A tryptophan on a helix, flanked by an asparagine and a patch of acidic residues, marks the binding site on this target, a DUF1553 domain-containing protein from Planctomycetota.

Target sequence: MNSPVMASAINGNRPFTAIGKILHEQPDDREAASMLYLRTLARHPTDRELNLCLDHVKEVGNRNDAFEDIFWSLLNSTEFIHRK

Starting antibody Fv: VH: QVQLVQSGAEVKKPGASVKVSCKASGYTFTENNMHWVRQAPGQGLEWMGTIILNNGFTNYAQKFQGRVSMTRDTSTSTVYMELSSLRYEDTAVYYCARQKLTYVGGLPNLGPVGLEYWGQGTLVTVSS VL: QSVLTQPASVSGSPGQSITISCTGTSSDVRRLRYVSWYQQHPGKAPKLMIYEVSKRPSGVSSRFSGSKSGNTASLTISGLQAEDEADYYCFSKGKYMTFVFGGGTKLTVL

A model of the two together, with the target as the first chain:
Amino acid sequence: MNSPVMASAINGNRPFTAIGKILHEQPDDREAASMLYLRTLARHPTDRELNLCLDHVKEVGNRNDAFEDIFWSLLNSTEFIHRK
Amino acid sequence: QVQLVQSGAEVKKPGASVKVSCKASGYTFTENNMHWVRQAPGQGLEWMGTIILNNGFTNYAQKFQGRVSMTRDTSTSTVYMELSSLRYEDTAVYYCARQKLTYVGGLPNLGPVGLEYWGQGTLVTVSS
Amino acid sequence: QSVLTQPASVSGSPGQSITISCTGTSSDVRRLRYVSWYQQHPGKAPKLMIYEVSKRPSGVSSRFSGSKSGNTASLTISGLQAEDEADYYCFSKGKYMTFVFGGGTKLTVL
């Protein structure tokens, strides 16, 4: 279940409060990606999805920028359920 | 053929609200993001926000946070932008513009595509 | 502050090549990989000319090309024609999953 804090942070341009906390708490990129999936899609990424995320982090070369892209991608996913 | 048709021009008083509509046709409505962009007379383009059409998630420019609300009605393929507490400087042409999702291995928007299609614009005039 | 800086105006003669710059801060260098460019004639909606730095949508003349180097993206118009006289805007992602337009550049064809 997505926490009430994550739901509130997504609405109204506060996603970095939640993303920043995730990235700080999860210095391992695999774990950070997994947490983003859990908080948005309520599931773990597949191996293919995880590898795409890690490849993107490497290509971008800045961790925060790359995970912003990944988060945006997850929010654009047809699996993402936004209640309101 | 993709088409975005916006509601007509409006004249509003300061302090009022305006709701501009953008009706989409010619593509799968929920596979796109809709952006709202405004342009004051003689000025440049100003991004206001984005709505993800498949789930209604919104992201607004900080300048408009608290005054703007973007919604969609999937049954009519229509997107709405409402701006409240209008000021004289909100006089502008308001555009809707479509961002087509680009997928990389099942993840959309890792390779963004620009704003391909634009509505014709809606003039909103704020005057006493 | 997510400002993309463009020159206010540029000019060129028919047949020449011109380049319009779009400069971000050093923190914007990676985000300029998503830059797109829009042409706007007076009274008209903007038209997408270039996306993802250098890609052209279907129907856009090959006279339009895009590139980037460091924190500057560039739109180049070769074989300049009178119809190219318009305002040009760059557009890219900003911080916090927001987006930003450059201030715009008026191109005059002399």

Binder residues are marked HC (heavy chain) or LC (light chain) and numbered sequentially along each chain. At the start, CDR-H2 lies against target Trp72, Leu75 and Asn76, CDR-H3 meets the same helix, and basic LC residues pair with target Glu59, Asp65 and Asp69. All structures and outcomes here are predictions, with no affinity measurements behind them.

## LC Arg30Met

What happens when LC Arg30Met removes a positive charge from CDR-L1?

Result: The edit is predicted to be tolerated, and the starting design remains the running best. A salt bridge to target Asp65 gives way to a glancing contact with target Val60. LC Arg31 also pairs with that aspartate, which may make the lost bridge dispensable.

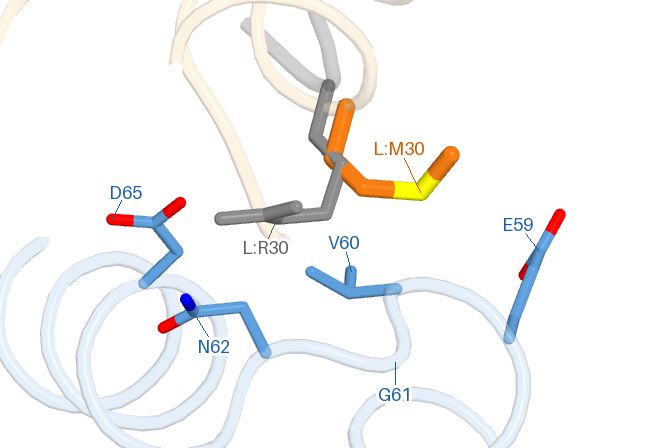
LC Arg30Met near target Val60 and Asp65, with the old side chain gray, the new one orange and target residues blue. Here and below, any dashes link polar atoms that lie close in one sampled model; some don't hold up in repeat predictions, and the text doesn't count them.

## LC Arg33Glu

How does a charge reversal in the same loop, LC Arg33Glu, fare?

Result: It scores about level with the running best and is not kept. The arginine's salt bridge to target Glu59 disappears, and glutamate finds no lasting partner. LC Arg31 gains a bridge to target Asp69, possibly compensating.

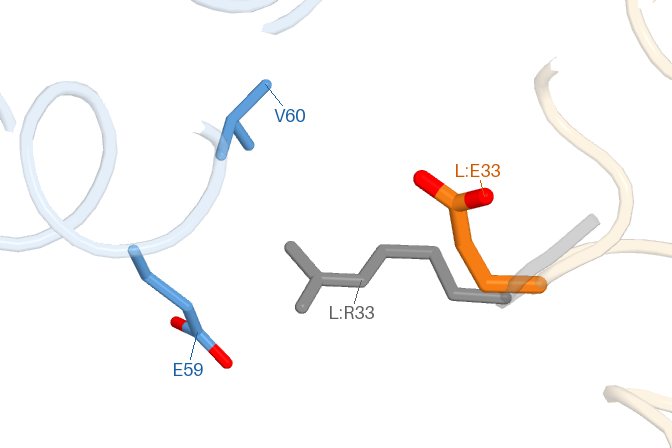
LC Arg33Glu beside target Glu59 and Val60.

## LC Arg33Tyr

What about an aromatic ring there, with LC Arg33Tyr?

Result: The predicted effect is negative. Tyrosine gives up target Glu59 to lean on Val60 and hydrogen-bond to Asp69. The binder also shifts, and CDR-H2 loses contacts with target Trp72, Leu75 and Phe80. Since glutamate is tolerated here, that disturbance is a likelier cause than the missing positive charge.

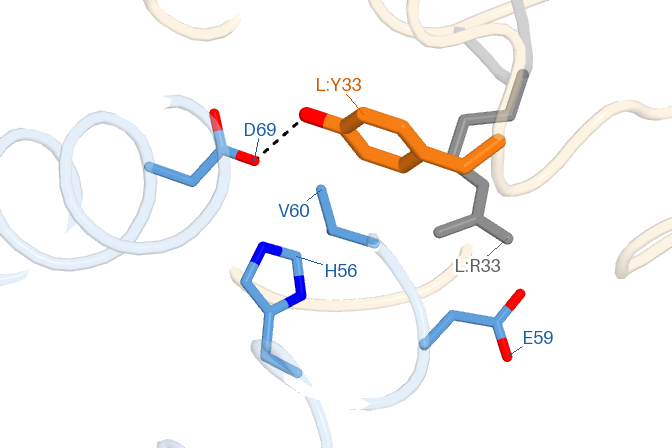
LC Arg33Tyr among target His56, Glu59, Val60 and Asp69.

## HC Thr50Asn/Leu107Asn

What follows when HC Thr50Asn/Leu107Asn puts amides into CDR-H2 and CDR-H3?

Result: The pair is predicted to be severely damaging. HC Thr50 originally rests against target Trp72, while HC Leu107 only grazes the surface around target Tyr37 and Ser73. The mutant cannot be placed reliably, so its contacts are unknown, and neither edit can take the blame alone.

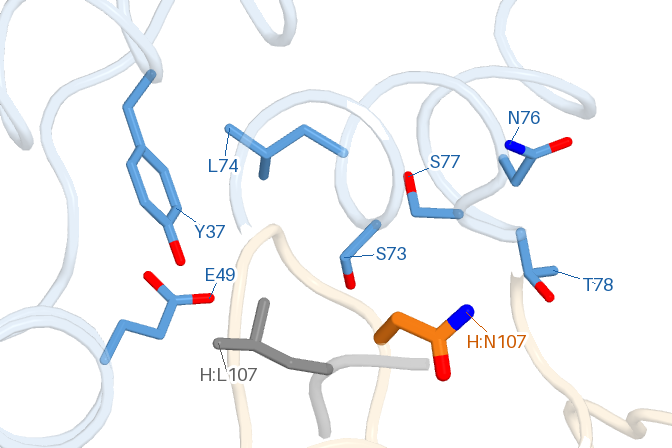
HC Leu107Asn near target Tyr37, Glu49, Ser73 and Leu74.

## LC Arg31Gly

How does removing a CDR-L1 side chain with LC Arg31Gly play out?

Result: This is predicted to weaken binding. The arginine that bridges to target Asp65 is gone, and the binding geometry becomes uncertain. Both the lost charge pair and glycine's flexibility could contribute.

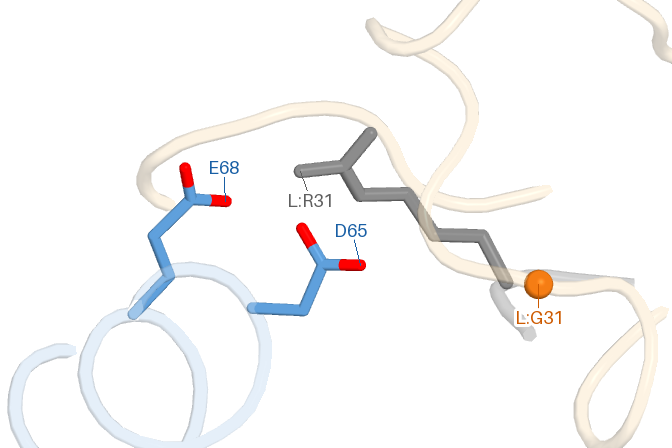
LC Arg31Gly near target Asp65 and Glu68, with the mutant superimposed on the earlier pose.

## HC Leu110Glu

What does a negative charge in CDR-H3, from HC Leu110Glu, do?

Result: The predicted effect is roughly neutral, leaving the running best unchanged. Leucine touches target His56, Asp69, Ile70 and Ser73, whereas glutamate makes no persistent contact and the binder shifts. The leucine's packing may be worth less than it looks.

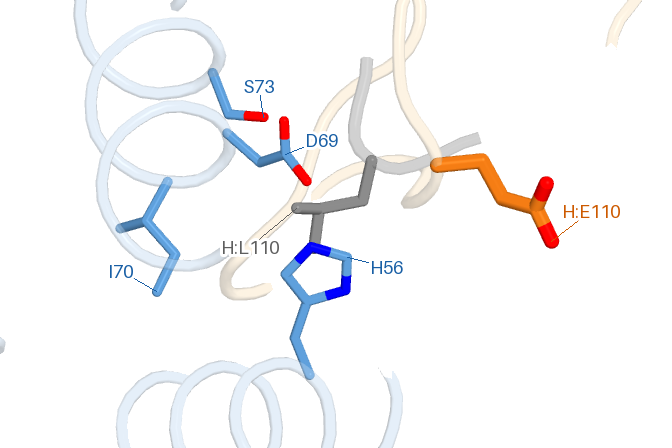
HC Leu110Glu with target His56, Asp69, Ile70 and Ser73.

## HC Leu101Ile

Does moving a side-chain branch in CDR-H3, through HC Leu101Ile, matter?

Result: The mutant scores much like the running best and is set aside. Leucine sits against target Asn76, which isoleucine only brushes. Loosening this contact appears to cost little.

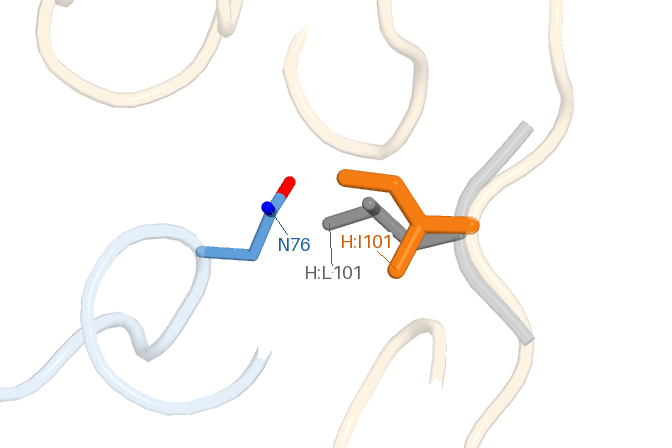
HC Leu101Ile beside target Asn76.

## HC Leu110Val

How does the shorter hydrophobic side chain of HC Leu110Val compare?

Result: The modelled interface improves, and this mutant becomes the running best. Valine leaves the leucine's patch around target His56 and Asp69 for Trp72 and Asn76. A compact group may fit better against the central helix, enough to offset a lost HC Asn54 hydrogen bond and the broken bridge from LC Lys93 to target Asp69.

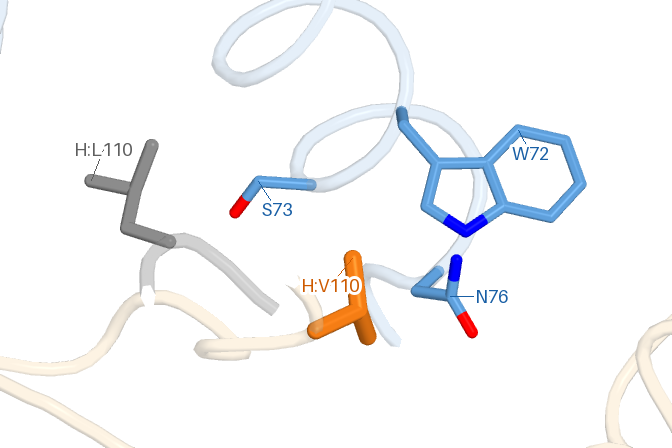
HC Leu110Val near target Trp72, Ser73 and Asn76, with the old binder superimposed on the new pose.

## LC Met97Phe

With HC Val110 in place, what does LC Met97Phe do in CDR-L3?

Result: It scores below the running best. Phenylalanine keeps methionine's contacts with target Phe16 and Trp72 and adds Glu68, while HC Phe57 loses target Pro15. Flexible methionine may settle between the target's aromatic residues more easily than a rigid ring.

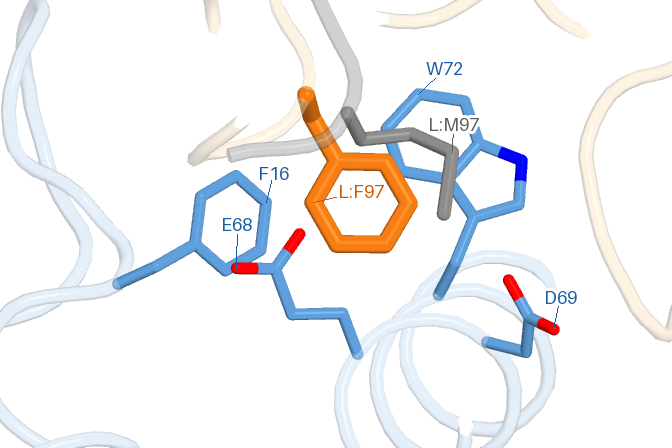
LC Met97Phe among target Phe16, Glu68, Asp69 and Trp72.

## HC Leu101Val

What comes of trimming another CDR-H3 leucine, with HC Leu101Val?

Result: The edit is predicted to be advantageous and joins the running best. Both side chains rest on target Asn76, so the contacts do not explain the gain.

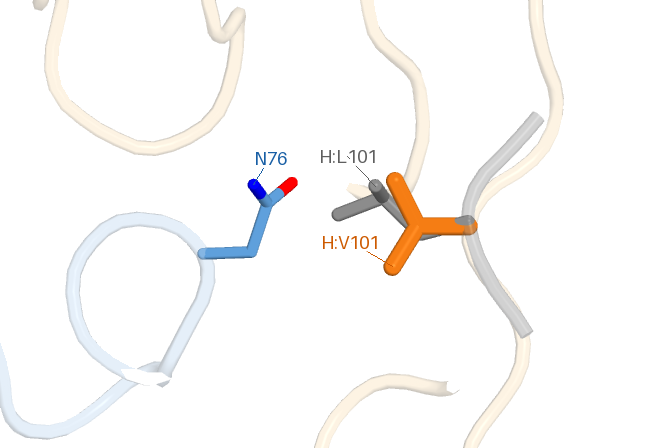
HC Leu101Val next to target Asn76.

## HC Phe57Val/LC Gly94Ser

What happens when HC Phe57Val/LC Gly94Ser alters CDR-H2 and CDR-L3 together?

Result: The combination is predicted to strengthen binding, and both edits carry forward. The phenylalanine spans target Pro15, Trp72, Leu75 and His82, while valine touches Ile10 and His82. The serine just reaches target Glu68, where glycine has no stable contact.

Elsewhere, HC Thr58 gains a hydrogen bond to target Asn13, HC Gln65 meets target Arg14, and LC Lys93 bridges to target Asp65. Removing the ring may let the HC approach the target's Asn13 loop, though neither edit is tested alone.

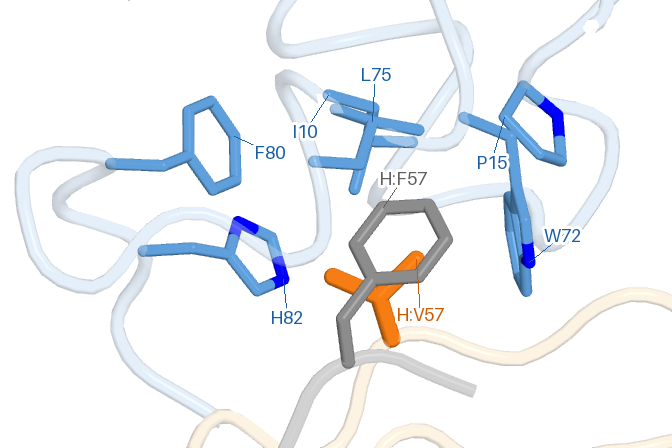
HC Phe57Val among target Ile10, Pro15, Trp72, Leu75 and His82.

## HC Val57Phe/Val110Leu

What if HC Val57Phe/Val110Leu restores two starting residues?

Result: The modelled interface deteriorates. Phenylalanine adds target Pro15 and Leu75 to valine's contacts, and leucine trades target Asn76 for His56, Asp69 and Ser73. HC Thr58 and HC Gln65 lose contacts with target Asn13 and Arg14, which may outweigh the added packing.

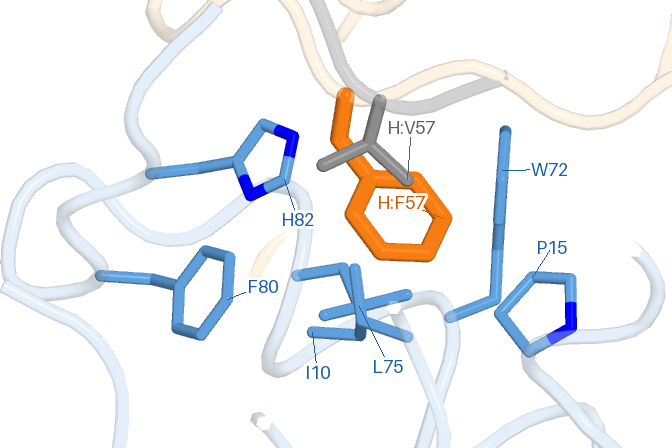
HC Val57Phe near target Ile10, Pro15, Leu75 and His82.

## HC Val110Leu

And how does HC Val110Leu behave alone?

Result: It scores far below the running best. Leucine swaps target Asn76 for His56, Asp69 and Ile70, while HC Thr58 and HC Tyr60 let go of target Asn13. This isolates the preference for valine over leucine. The preceding double mutant suffers less, suggesting that the best size at HC position 57 depends on what occupies HC position 110.

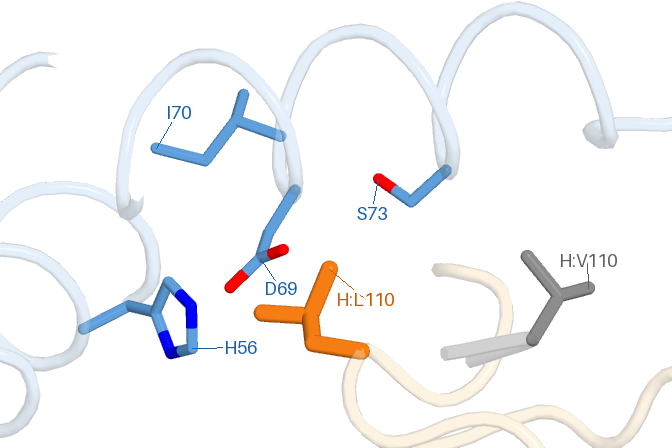
HC Val110Leu near target His56, Asp69, Ile70 and Ser73, with the old binder superimposed on the new pose.

## HC Val57Tyr/LC Tyr96Asn

What is the effect of HC Val57Tyr/LC Tyr96Asn, which adds one ring and removes another?

Result: The predicted effect is strongly negative. LC Asn96 preserves the contact with target Phe16 and the backbone hydrogen bond to Glu68. HC Tyr57 leaves target Ile10 and spreads over Ala9, Pro15, Leu75, Phe80 and His82, while HC contacts with target Asn13 and Trp72 drop away. Crowding by the new ring is plausible, but the LC edit may share responsibility.

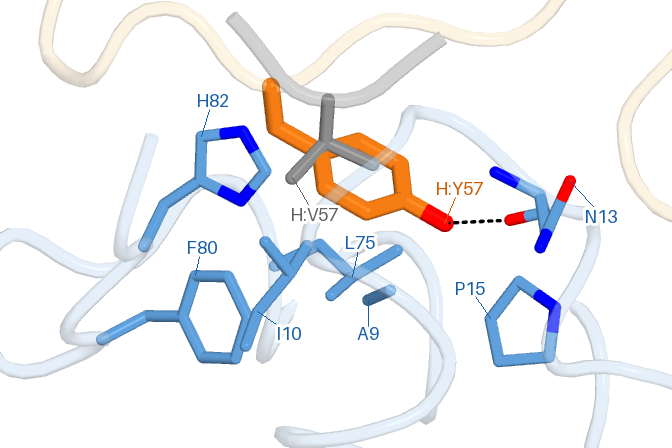
HC Val57Tyr among target Ala9, Asn13, Pro15, Leu75, Phe80 and His82.

## HC Val57Phe/Asn109Gly

How does HC Val57Phe/Asn109Gly, pairing a ring with a CDR-H3 glycine, turn out?

Result: The mutant is predicted to weaken binding. Glycine makes a backbone hydrogen bond to target Trp72, where the asparagine has no consistent partner. Phenylalanine leaves target Ile10 for a broader patch including Pro15, Trp72 and Phe80. Contacts with target Asn13 and Arg14 are lost again, a possible cause, although the edits cannot be separated.

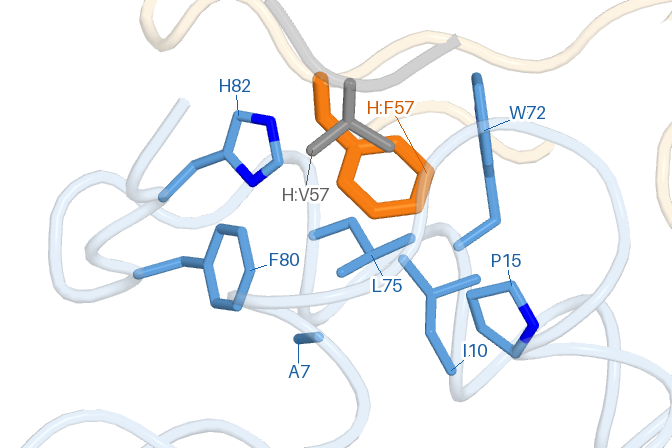
HC Val57Phe with target Ile10, Pro15, Trp72, Leu75, Phe80 and His82.

## What the target wants

The best design overall is HC Phe57Val/Leu101Val/Leu110Val with LC Gly94Ser. It scores far above the start, and its interface is predicted with moderate confidence.

Final sequence: VH: QVQLVQSGAEVKKPGASVKVSCKASGYTFTENNMHWVRQAPGQGLEWMGTIILNNGVTNYAQKFQGRVSMTRDTSTSTVYMELSSLRYEDTAVYYCARQKVTYVGGLPNVGPVGLEYWGQGTLVTVSS VL: QSVLTQPASVSGSPGQSITISCTGTSSDVRRLRYVSWYQQHPGKAPKLMIYEVSKRPSGVSSRFSGSKSGNTASLTISGLQAEDEADYYCFSKSKYMTFVFGGGTKLTVL

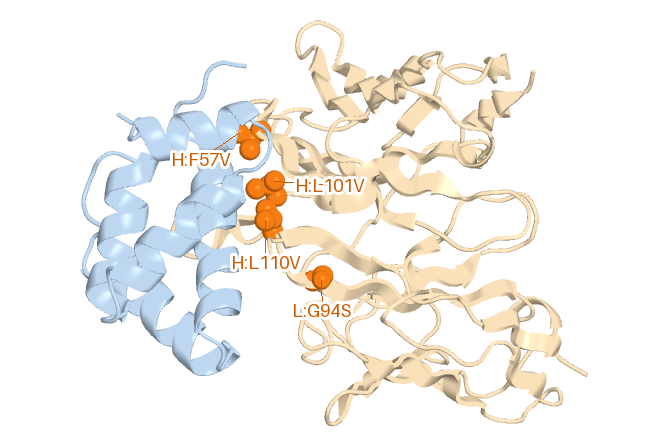
The final complex, with the target pale blue, the binder pale orange and side chains that differ from the start as orange spheres.

The predictions favor compact side chains around target Trp72, Leu75 and Asn76. HC Thr50, Ile52, Pro108 and Val110 supply packing along this helix, while HC Asn33 and Asn55 add hydrogen bonds. Valine has the clearest support at HC position 110 and is also preferred at HC position 101. In that setting, HC Val57 together with LC Ser94 accompanies a wider interface, in which HC Thr58, Tyr60 and Gln65 reach the target's Asn13 loop.

Opposite target Asp65, Glu68 and Asp69, the favored design presents positive or hydrogen-bonding groups: LC Arg31, Arg33, Tyr34 and Lys93. LC Arg31 looks worth keeping, whereas the positive charges at LC positions 30 and 33 are individually dispensable in the starting design. LC Tyr96 and a flexible LC Met97 cover target Phe16.

The predictions argue against leucine at HC position 110, tyrosine at LC position 33, glycine at LC position 31, phenylalanine at LC position 97, and paired asparagines at HC positions 50 and 107. They also disfavor every tested combination that returns a ring to HC position 57, where extra local packing comes with a looser hold on target Asn13.